# Fitting a minibinder to an Imm1 family immunity protein

Picture a surface of beta strands, where glutamates and asparagines lie among hydrophobic side chains, bordered by loops that carry aromatic rings. This is the patch our binder covers on its target, an Imm1 family immunity protein from Streptomycetaceae. The structures and binding effects we discuss are all computed, and none is measured.

The target sequence: MNNRVEAYYREEHAGNRPVICSAEDVDELIDSLLTAPAYHNMAELHSLERVSLPSGFPDHELLVGVDNNLQAGVLEFMDAEGNVVTLGSSEGRGEVSYFIVGNATEFPDRSEIPIDLVRQAVKEFLASGGKRPTCVQWQVPEFW

The starting binder, 63 residues long: LKKRIKRLKRKLPISFFIELLDKFMEEVGDESEEGMEIVVEKMEKVAKKEVKKRKKALGLNNQ

Folding the sequences together gives this model.
Amino acid sequence: MNNRVEAYYREEHAGNRPVICSAEDVDELIDSLLTAPAYHNMAELHSLERVSLPSGFPDHELLVGVDNNLQAGVLEFMDAEGNVVTLGSSEGRGEVSYFIVGNATEFPDRSEIPIDLVRQAVKEFLASGGKRPTCVQWQVPEFW
Amino acid sequence: LKKRIKRLKRKLPISFFIELLDKFMEEVGDESEEGMEIVVEKMEKVAKKEVKKRKKALGLNNQ
Repeated sequence: MNNRVEAYYREEHAGNRPVICSAEDVDELIDSLLTAPAYHNMAELHSLERVSLPSGFPDHELLVGVDNNLQAGVLEFMDAEGNVVTLGSSEGRGEVSYFIVGNATEFPDRSEIPIDLVRQAVKEFLASGGKRPTCVQWQVPEFW
Repeated sequence: LKKRIKRLKRKLPISFFIELLDKFMEEVGDESEEGMEIVVEKMEKVAKKEVKKRKKALGLNNQ
């Protein structure tokens, strides 16, 4: 039995979301984001293994952004305990933006981590059934 | 208004945020600052309801 993750990162996905089932599918997703058109470099992910809220909404969300020039990216994990974003180990370049289908999401300074850690974190998210990845460091955004 | 929109993006699934924005923009039909104020207010009500639901699902709500 394979865990399943829904992804949303293209306009046509609003009615028909691709499903990610394997580590290979995660790498294909990340590669697609790295080569995507402008302002399409972040995906919204939901694990299908978690029980939805009564409203039908997921009880969690993982955002995955990438930058091909930097070979780096960001993650944001949201659940009922709050929102956290990745914390990188090097100097940041200030507040940065990543885009889901043209819609900007801002990330605080030092949110960016190497692309290989982005891949590892998303694979962990898939394998764990939608739990917050533990292979990266997290920070609490100031903008709550 | 900008800060309120940013806060909304942190409370809702991004796909749902986009859906609500489209829905309430069409419903209000006024893209002026006044119209957008109404749109954001409607979205904030939905976001508040969603946060309450998420807290209940984790058992963090004592009520």

Three binder helices meet this surface. On helix 1, R10 forms a salt bridge with target E76. On helix 2, I14 rests against target L63 and I100, and F16 against target F57. Helix 3 reaches target L53, F57 and A80. We compare each step with the parent sequence, meaning the best design so far.

## K53L and R54P

We begin on helix 3 with K53L and R54P, and predicted binding is essentially unchanged. The leucine reaches target M78 and D79, while the proline keeps arginine's contact with target A80. However, the binder shifts, and its R10 loses the salt bridge to target E76. Gains and losses may cancel, and we keep the parent sequence.

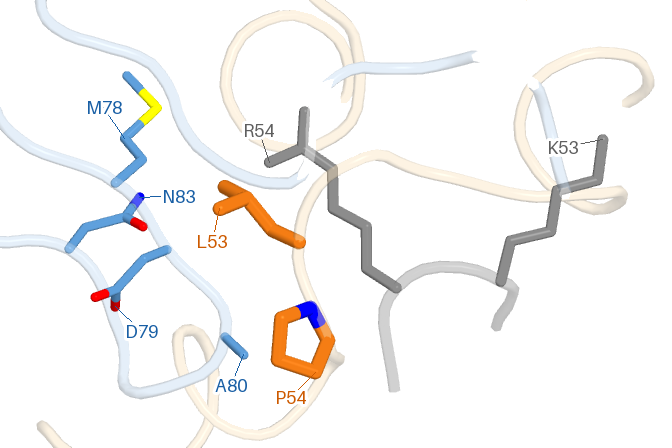
R54P and K53L near target M78, D79 and A80, with the old binder overlaid on the new pose, old side chains gray, new ones orange and target residues blue. Here and below, any dashes link polar atoms that lie close in one sampled model; only those that persist from model to model count as bonds in the text.

## R7N and E50Y

With R7N on helix 1 and E50Y on helix 3, the design ranks about the same. In the parent sequence, R7 only grazes target W144, and E50 lies against target F57. The variant cannot be placed reliably, so we cannot say how tyrosine is accommodated.

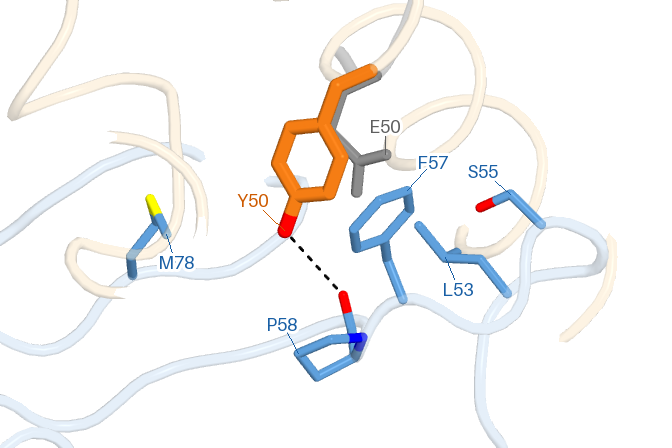
E50Y beside target L53, S55 and F57.

## R7Q and I14E

Pairing R7Q with I14E is predicted to diminish binding. The new arrangement is uncertain, but recall that the isoleucine touches target L63 and I100. Glutamate would plausibly bring a charge into that hydrophobic spot, close to the like charge of target E44.

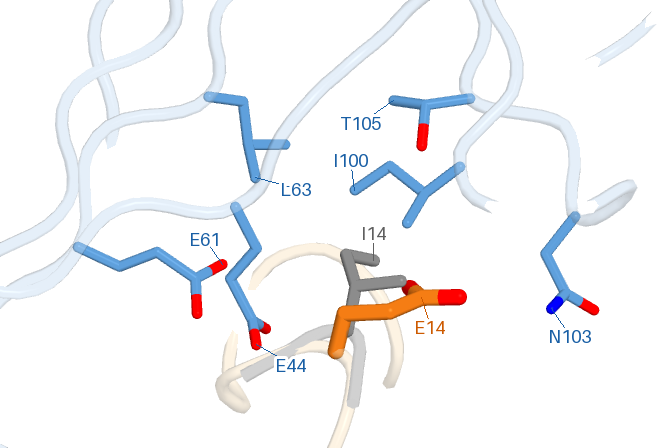
I14E among target E44, E61, L63 and I100.

## I14H and K53A

Now take I14H with K53A: the design ranks far better and becomes the parent sequence. Histidine keeps the contact with target I100, leans against target E44 and makes a backbone hydrogen bond to target E61. A polar ring may suit this partly acidic site better than isoleucine does. Binder position 53 makes little contact before or after, though we cannot separate the two mutations.

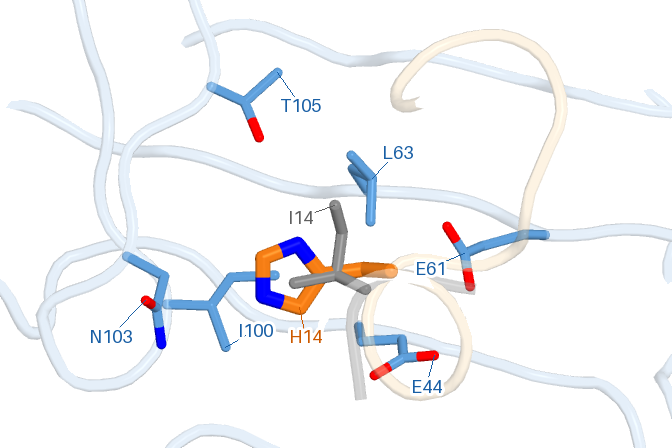
I14H with target E44, E61 and I100.

## K11I, L12Y and I18V

K11I, L12Y and I18V span the turn from helix 1 into helix 2, and their predicted effect is strongly negative. Isoleucine moves closer to target W144, tyrosine still meets target F57, and valine still meets target N103. Binder R54 loses target D79, but these contacts hardly explain so large a drop.

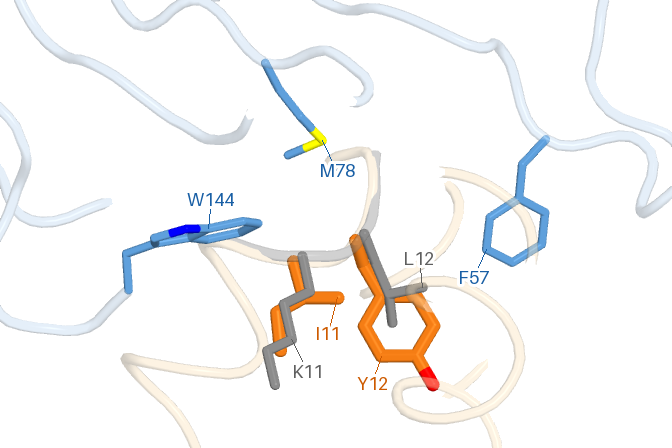
L12Y and K11I near target F57, M78 and W144.

## R10V, E50D and R54E

With R10V, E50D and R54E, predicted binding is greatly reduced, and the modelled complex is unreliable. In the parent sequence, R10 pairs with target E76, E50 hydrogen-bonds to target S55, and R54 lies along target M78, D79 and A80. Removing two positive charges and adding a negative one probably suits this acidic surface poorly.

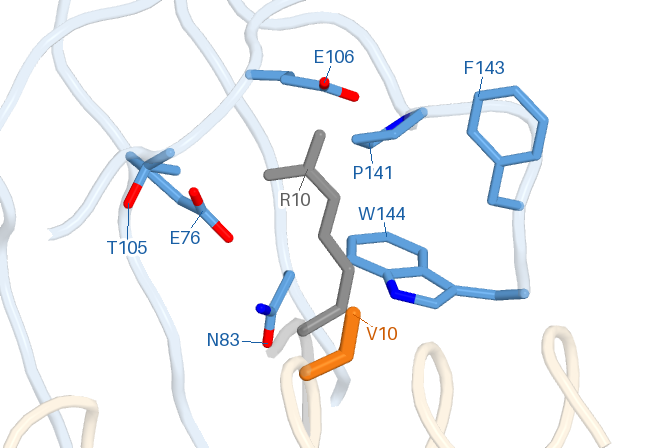
R10V among target E76, N83, E106 and W144.

## H14S, F16M and R54M

The combination of H14S, F16M and R54M ranks far worse. Lacking a trustworthy structure, we can only consider what is removed: a histidine against target E44 and I100, a phenyl ring against target F57 and P58, and an arginine beside target D79. Any of these losses could matter.

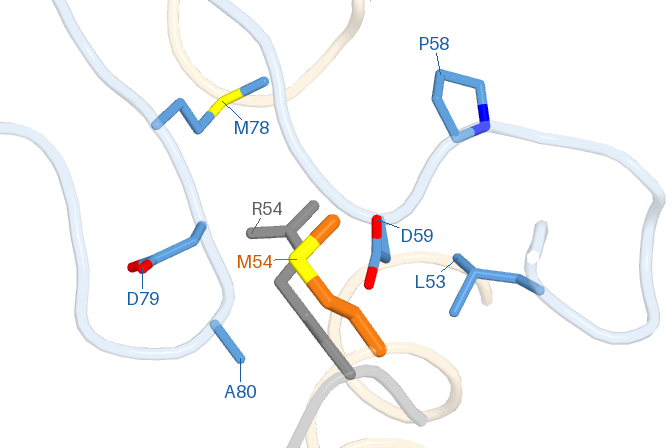
R54M near target M78, D79 and A80.

## K3H, F16Y and E50G

K3H, F16Y and E50G, one on each helix, are predicted to diminish binding sharply. The original residues touch target F143, F57 and S55, respectively, while their replacements have no dependable placement. Glycine cannot make the side-chain hydrogen bond to target S55, and it may also loosen helix 3.

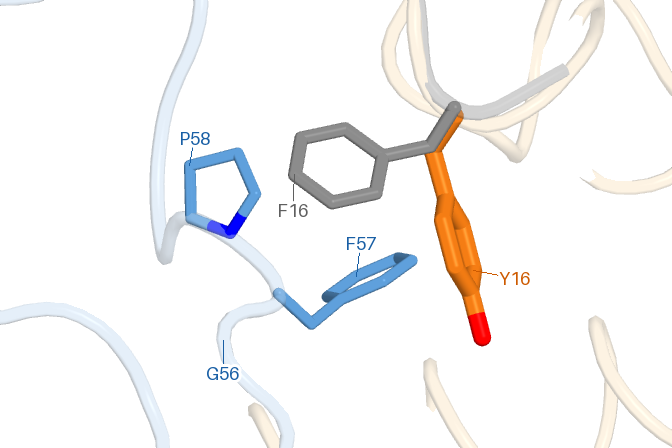
F16Y beside target G56, F57 and P58.

## L12F and E50D

Next come L12F, in the binder's loop, and E50D, giving a design far inferior by the score. Both original residues contact target F57. The new geometry is unclear, but a larger ring might crowd that loop, and the shorter aspartate might fall short of target S55.

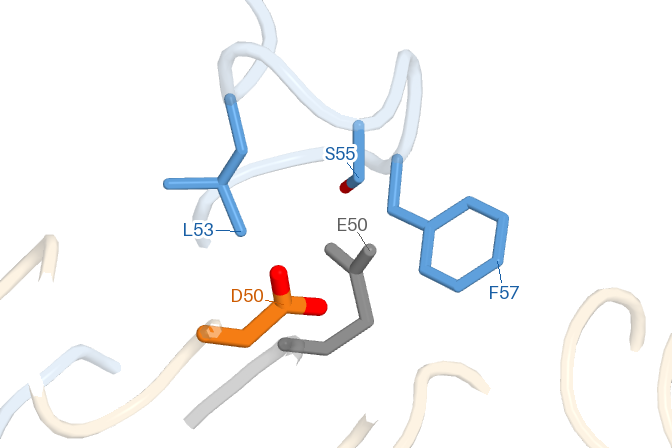
E50D next to target L53, S55 and F57.

## R10L and H14I

For R10L with H14I, the predicted effect is large and negative. Leucine keeps the backbone hydrogen bond to target N83 but gives up arginine's other interactions, including the salt bridge to target E76. Isoleucine returns to target L63 and I100, without histidine's bond to target E61. Both sites seem to favor some polarity.

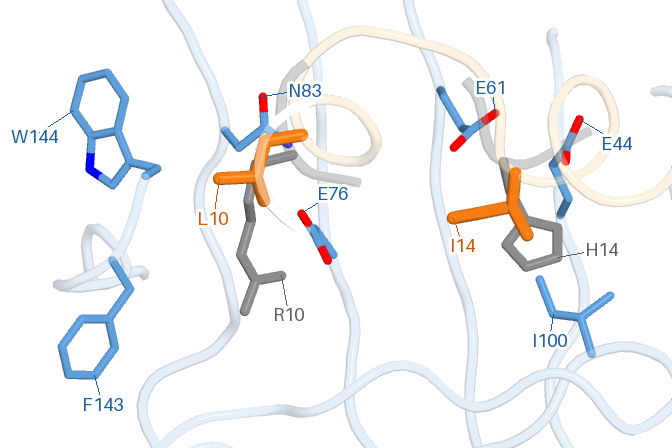
R10L and H14I with target E44, E76, N83 and I100.

## K9H and R10F

On helix 1, K9H and R10F together rank far worse. Phenylalanine still covers target E76, N83 and W144, but cannot form a salt bridge. Histidine touches target T105, losing lysine's bonds to target A104 and E106. Covering the surface apparently does not replace these polar interactions.

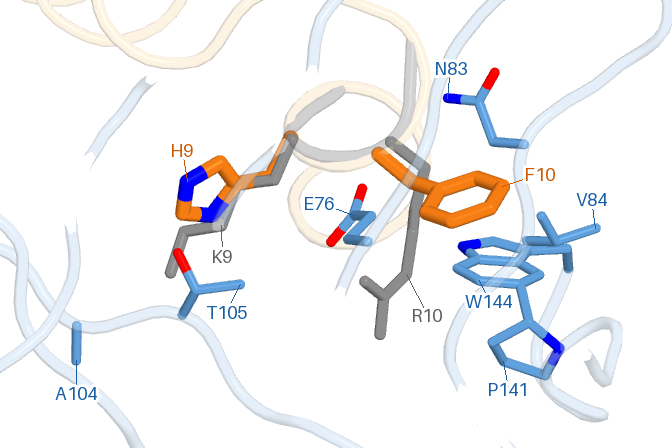
R10F and K9H near target E76, N83, T105 and W144.

## I18S and R54N

With I18S and R54N, predicted binding is reduced. Serine scarcely reaches target N103, where isoleucine rests. Asparagine gains a hydrogen bond to the backbone of target D59 but leaves target M78 and D79. The shorter side chains may surrender more than that bond repays.

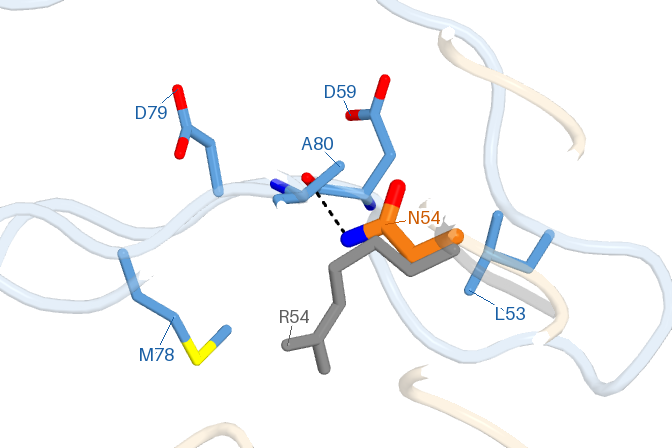
R54N among target L53, D59, D79 and A80.

## R10Q and F16V

R10Q and F16V are predicted to boost binding, and we carry both forward. Glutamine loses the salt bridge to target E76, yet keeps target N83 and P141, adds target F143 and hydrogen-bonds to the backbone of target W144. This suggests that a neutral polar side chain can find other partners here. Valine retains contact with target F57, though not P58.

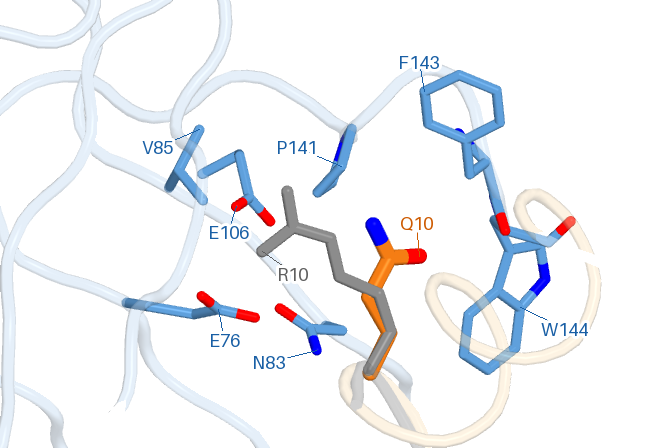
R10Q with target E76, N83, P141, F143 and W144.

## K6R and Q10K

K6R and Q10K leave predicted binding about unchanged, so the parent sequence stays. Arginine preserves the salt bridge to target E95. Lysine restores the one to target E76 but lacks glutamine's bond to target W144, perhaps an even trade.

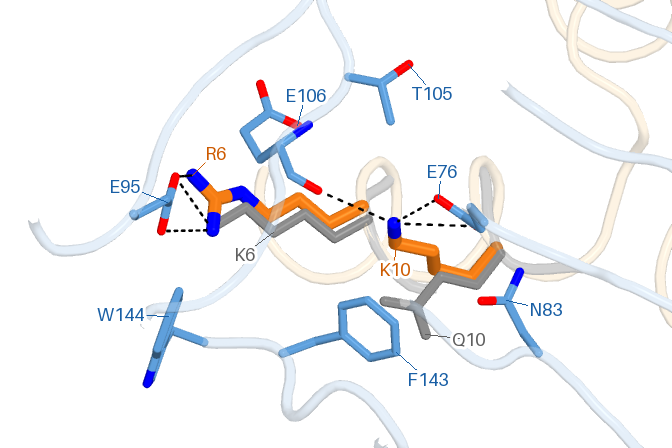
Q10K and K6R near target E76, N83, E95 and E106.

## K3L, I18V and E50K

The variant with K3L, I18V and E50K is much inferior by the score. The old side chains contact target F143, N103 and S55, respectively, and the new complex is too uncertain to interpret. Reversing the charge at binder position 50 could disrupt its hydrogen bond, although I18V also appears in an earlier large drop.

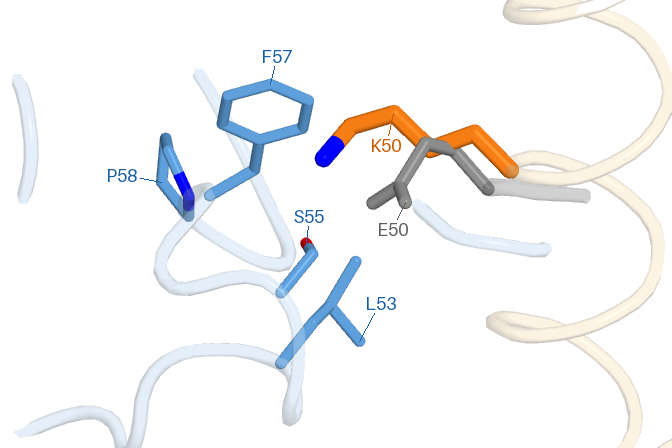
E50K beside target L53, S55 and F57.

## H14F and R54L

When we introduce H14F and R54L, predicted binding is steeply reduced, and no clear binding arrangement emerges. Phenylalanine keeps a ring but lacks histidine's polarity near target E44 and E61. Leucine removes a positive charge near target D59 and D79. Both may be poor matches for acidic neighbors.

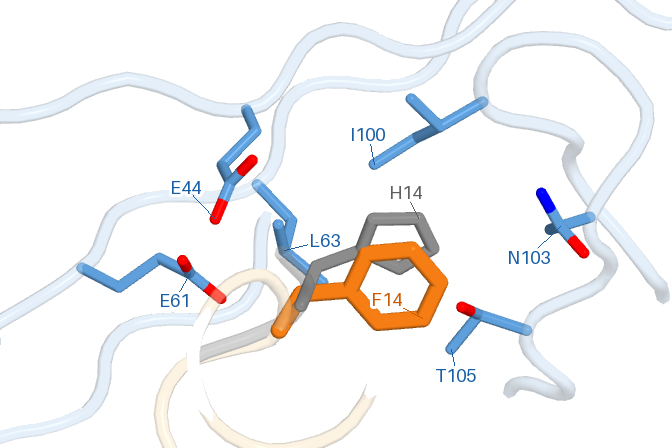
H14F near target E44, E61 and I100, with the variant overlaid on the earlier design's pose.

## K11Q, P13N and V16F

With K11Q, P13N and V16F, predicted binding is improved, and all three enter the parent sequence. Glutamine settles against target W144, which lysine only brushes. In the binder's loop, proline's contacts with target P58 and M78 give way to a hydrogen bond to the P58 backbone and contact with target E61. The restored phenylalanine meets target S55 as well as F57. Each may contribute.

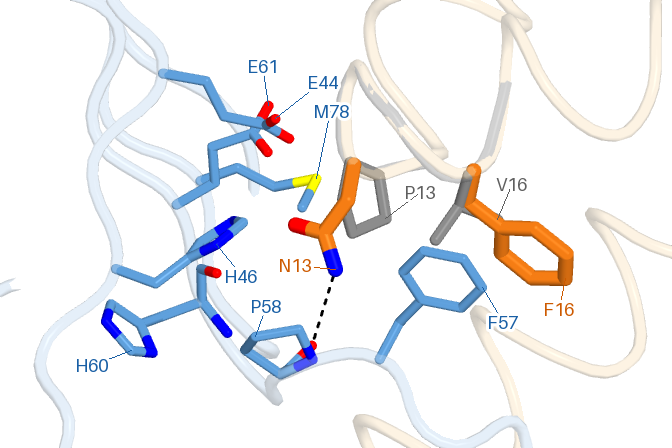
P13N and V16F with target F57, P58, E61 and M78.

## N13W, E50L and A57Y

N13W, E50L and A57Y rank far worse. Tryptophan spreads from target P58 to E61 and onto M78 and D79, while tyrosine on helix 3 reaches target L53 and P54. But the hydrogen bonds to target P58 and S55 disappear, and binder Q10 and H14 lose contacts too. The added bulk may disturb the wider fit.

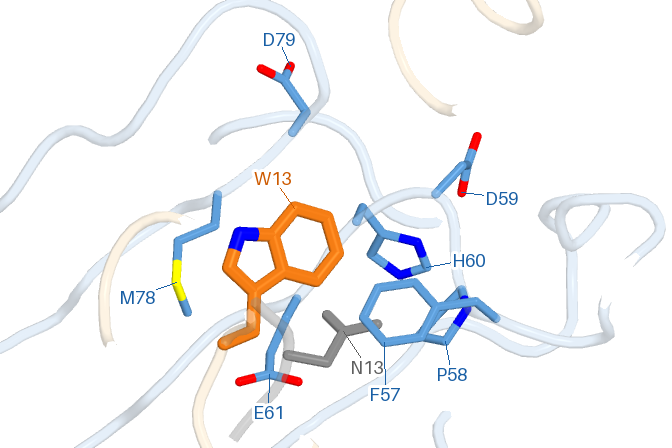
N13W among target P58, D59, H60, E61 and M78.

## The design with R10Q, K11Q, P13N, I14H and K53A

Our best design overall carries these five mutations, with F16 back as it began. It ranks far better than the start, and its interface is predicted with confidence.

Its sequence: LKKRIKRLKQQLNHSFFIELLDKFMEEVGDESEEGMEIVVEKMEKVAKKEVKARKKALGLNNQ

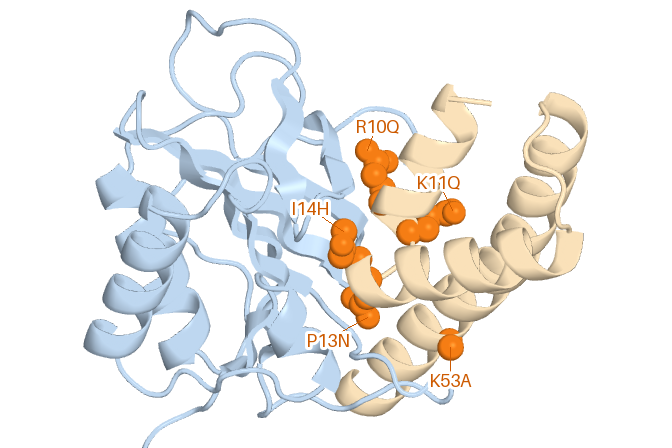
The whole final complex, with the target pale blue, the binder pale orange and side chains that differ from the start as orange spheres.

So what does this target want? Every step combines mutations, so our preferences for single positions are inferences.

On helix 1, the predictions favor positive residues at 6 and 9, facing target E95 and E106. Position 10 does best with a long hydrogen-bond donor, whether glutamine, arginine or lysine. Valine, leucine and phenylalanine there all accompany large predicted losses.

In the middle, they favor glutamine at 11 against target W144, asparagine at 13 for the target's backbone, and histidine at 14 between acidic and hydrophobic neighbors. Binder S15, never varied, hydrogen-bonds to target R17 and E44. Phenylalanine or valine at 16 covers target F57, and isoleucine at 18 covers target N103.

On helix 3, they favor keeping E50 for target S55 and R54 for the patch around target D79, although tyrosine and proline, respectively, appear in variants that hold their rank. Above all, the predictions argue against placing new acids beside the target's own, and against trading well-placed polar interactions for hydrophobic bulk.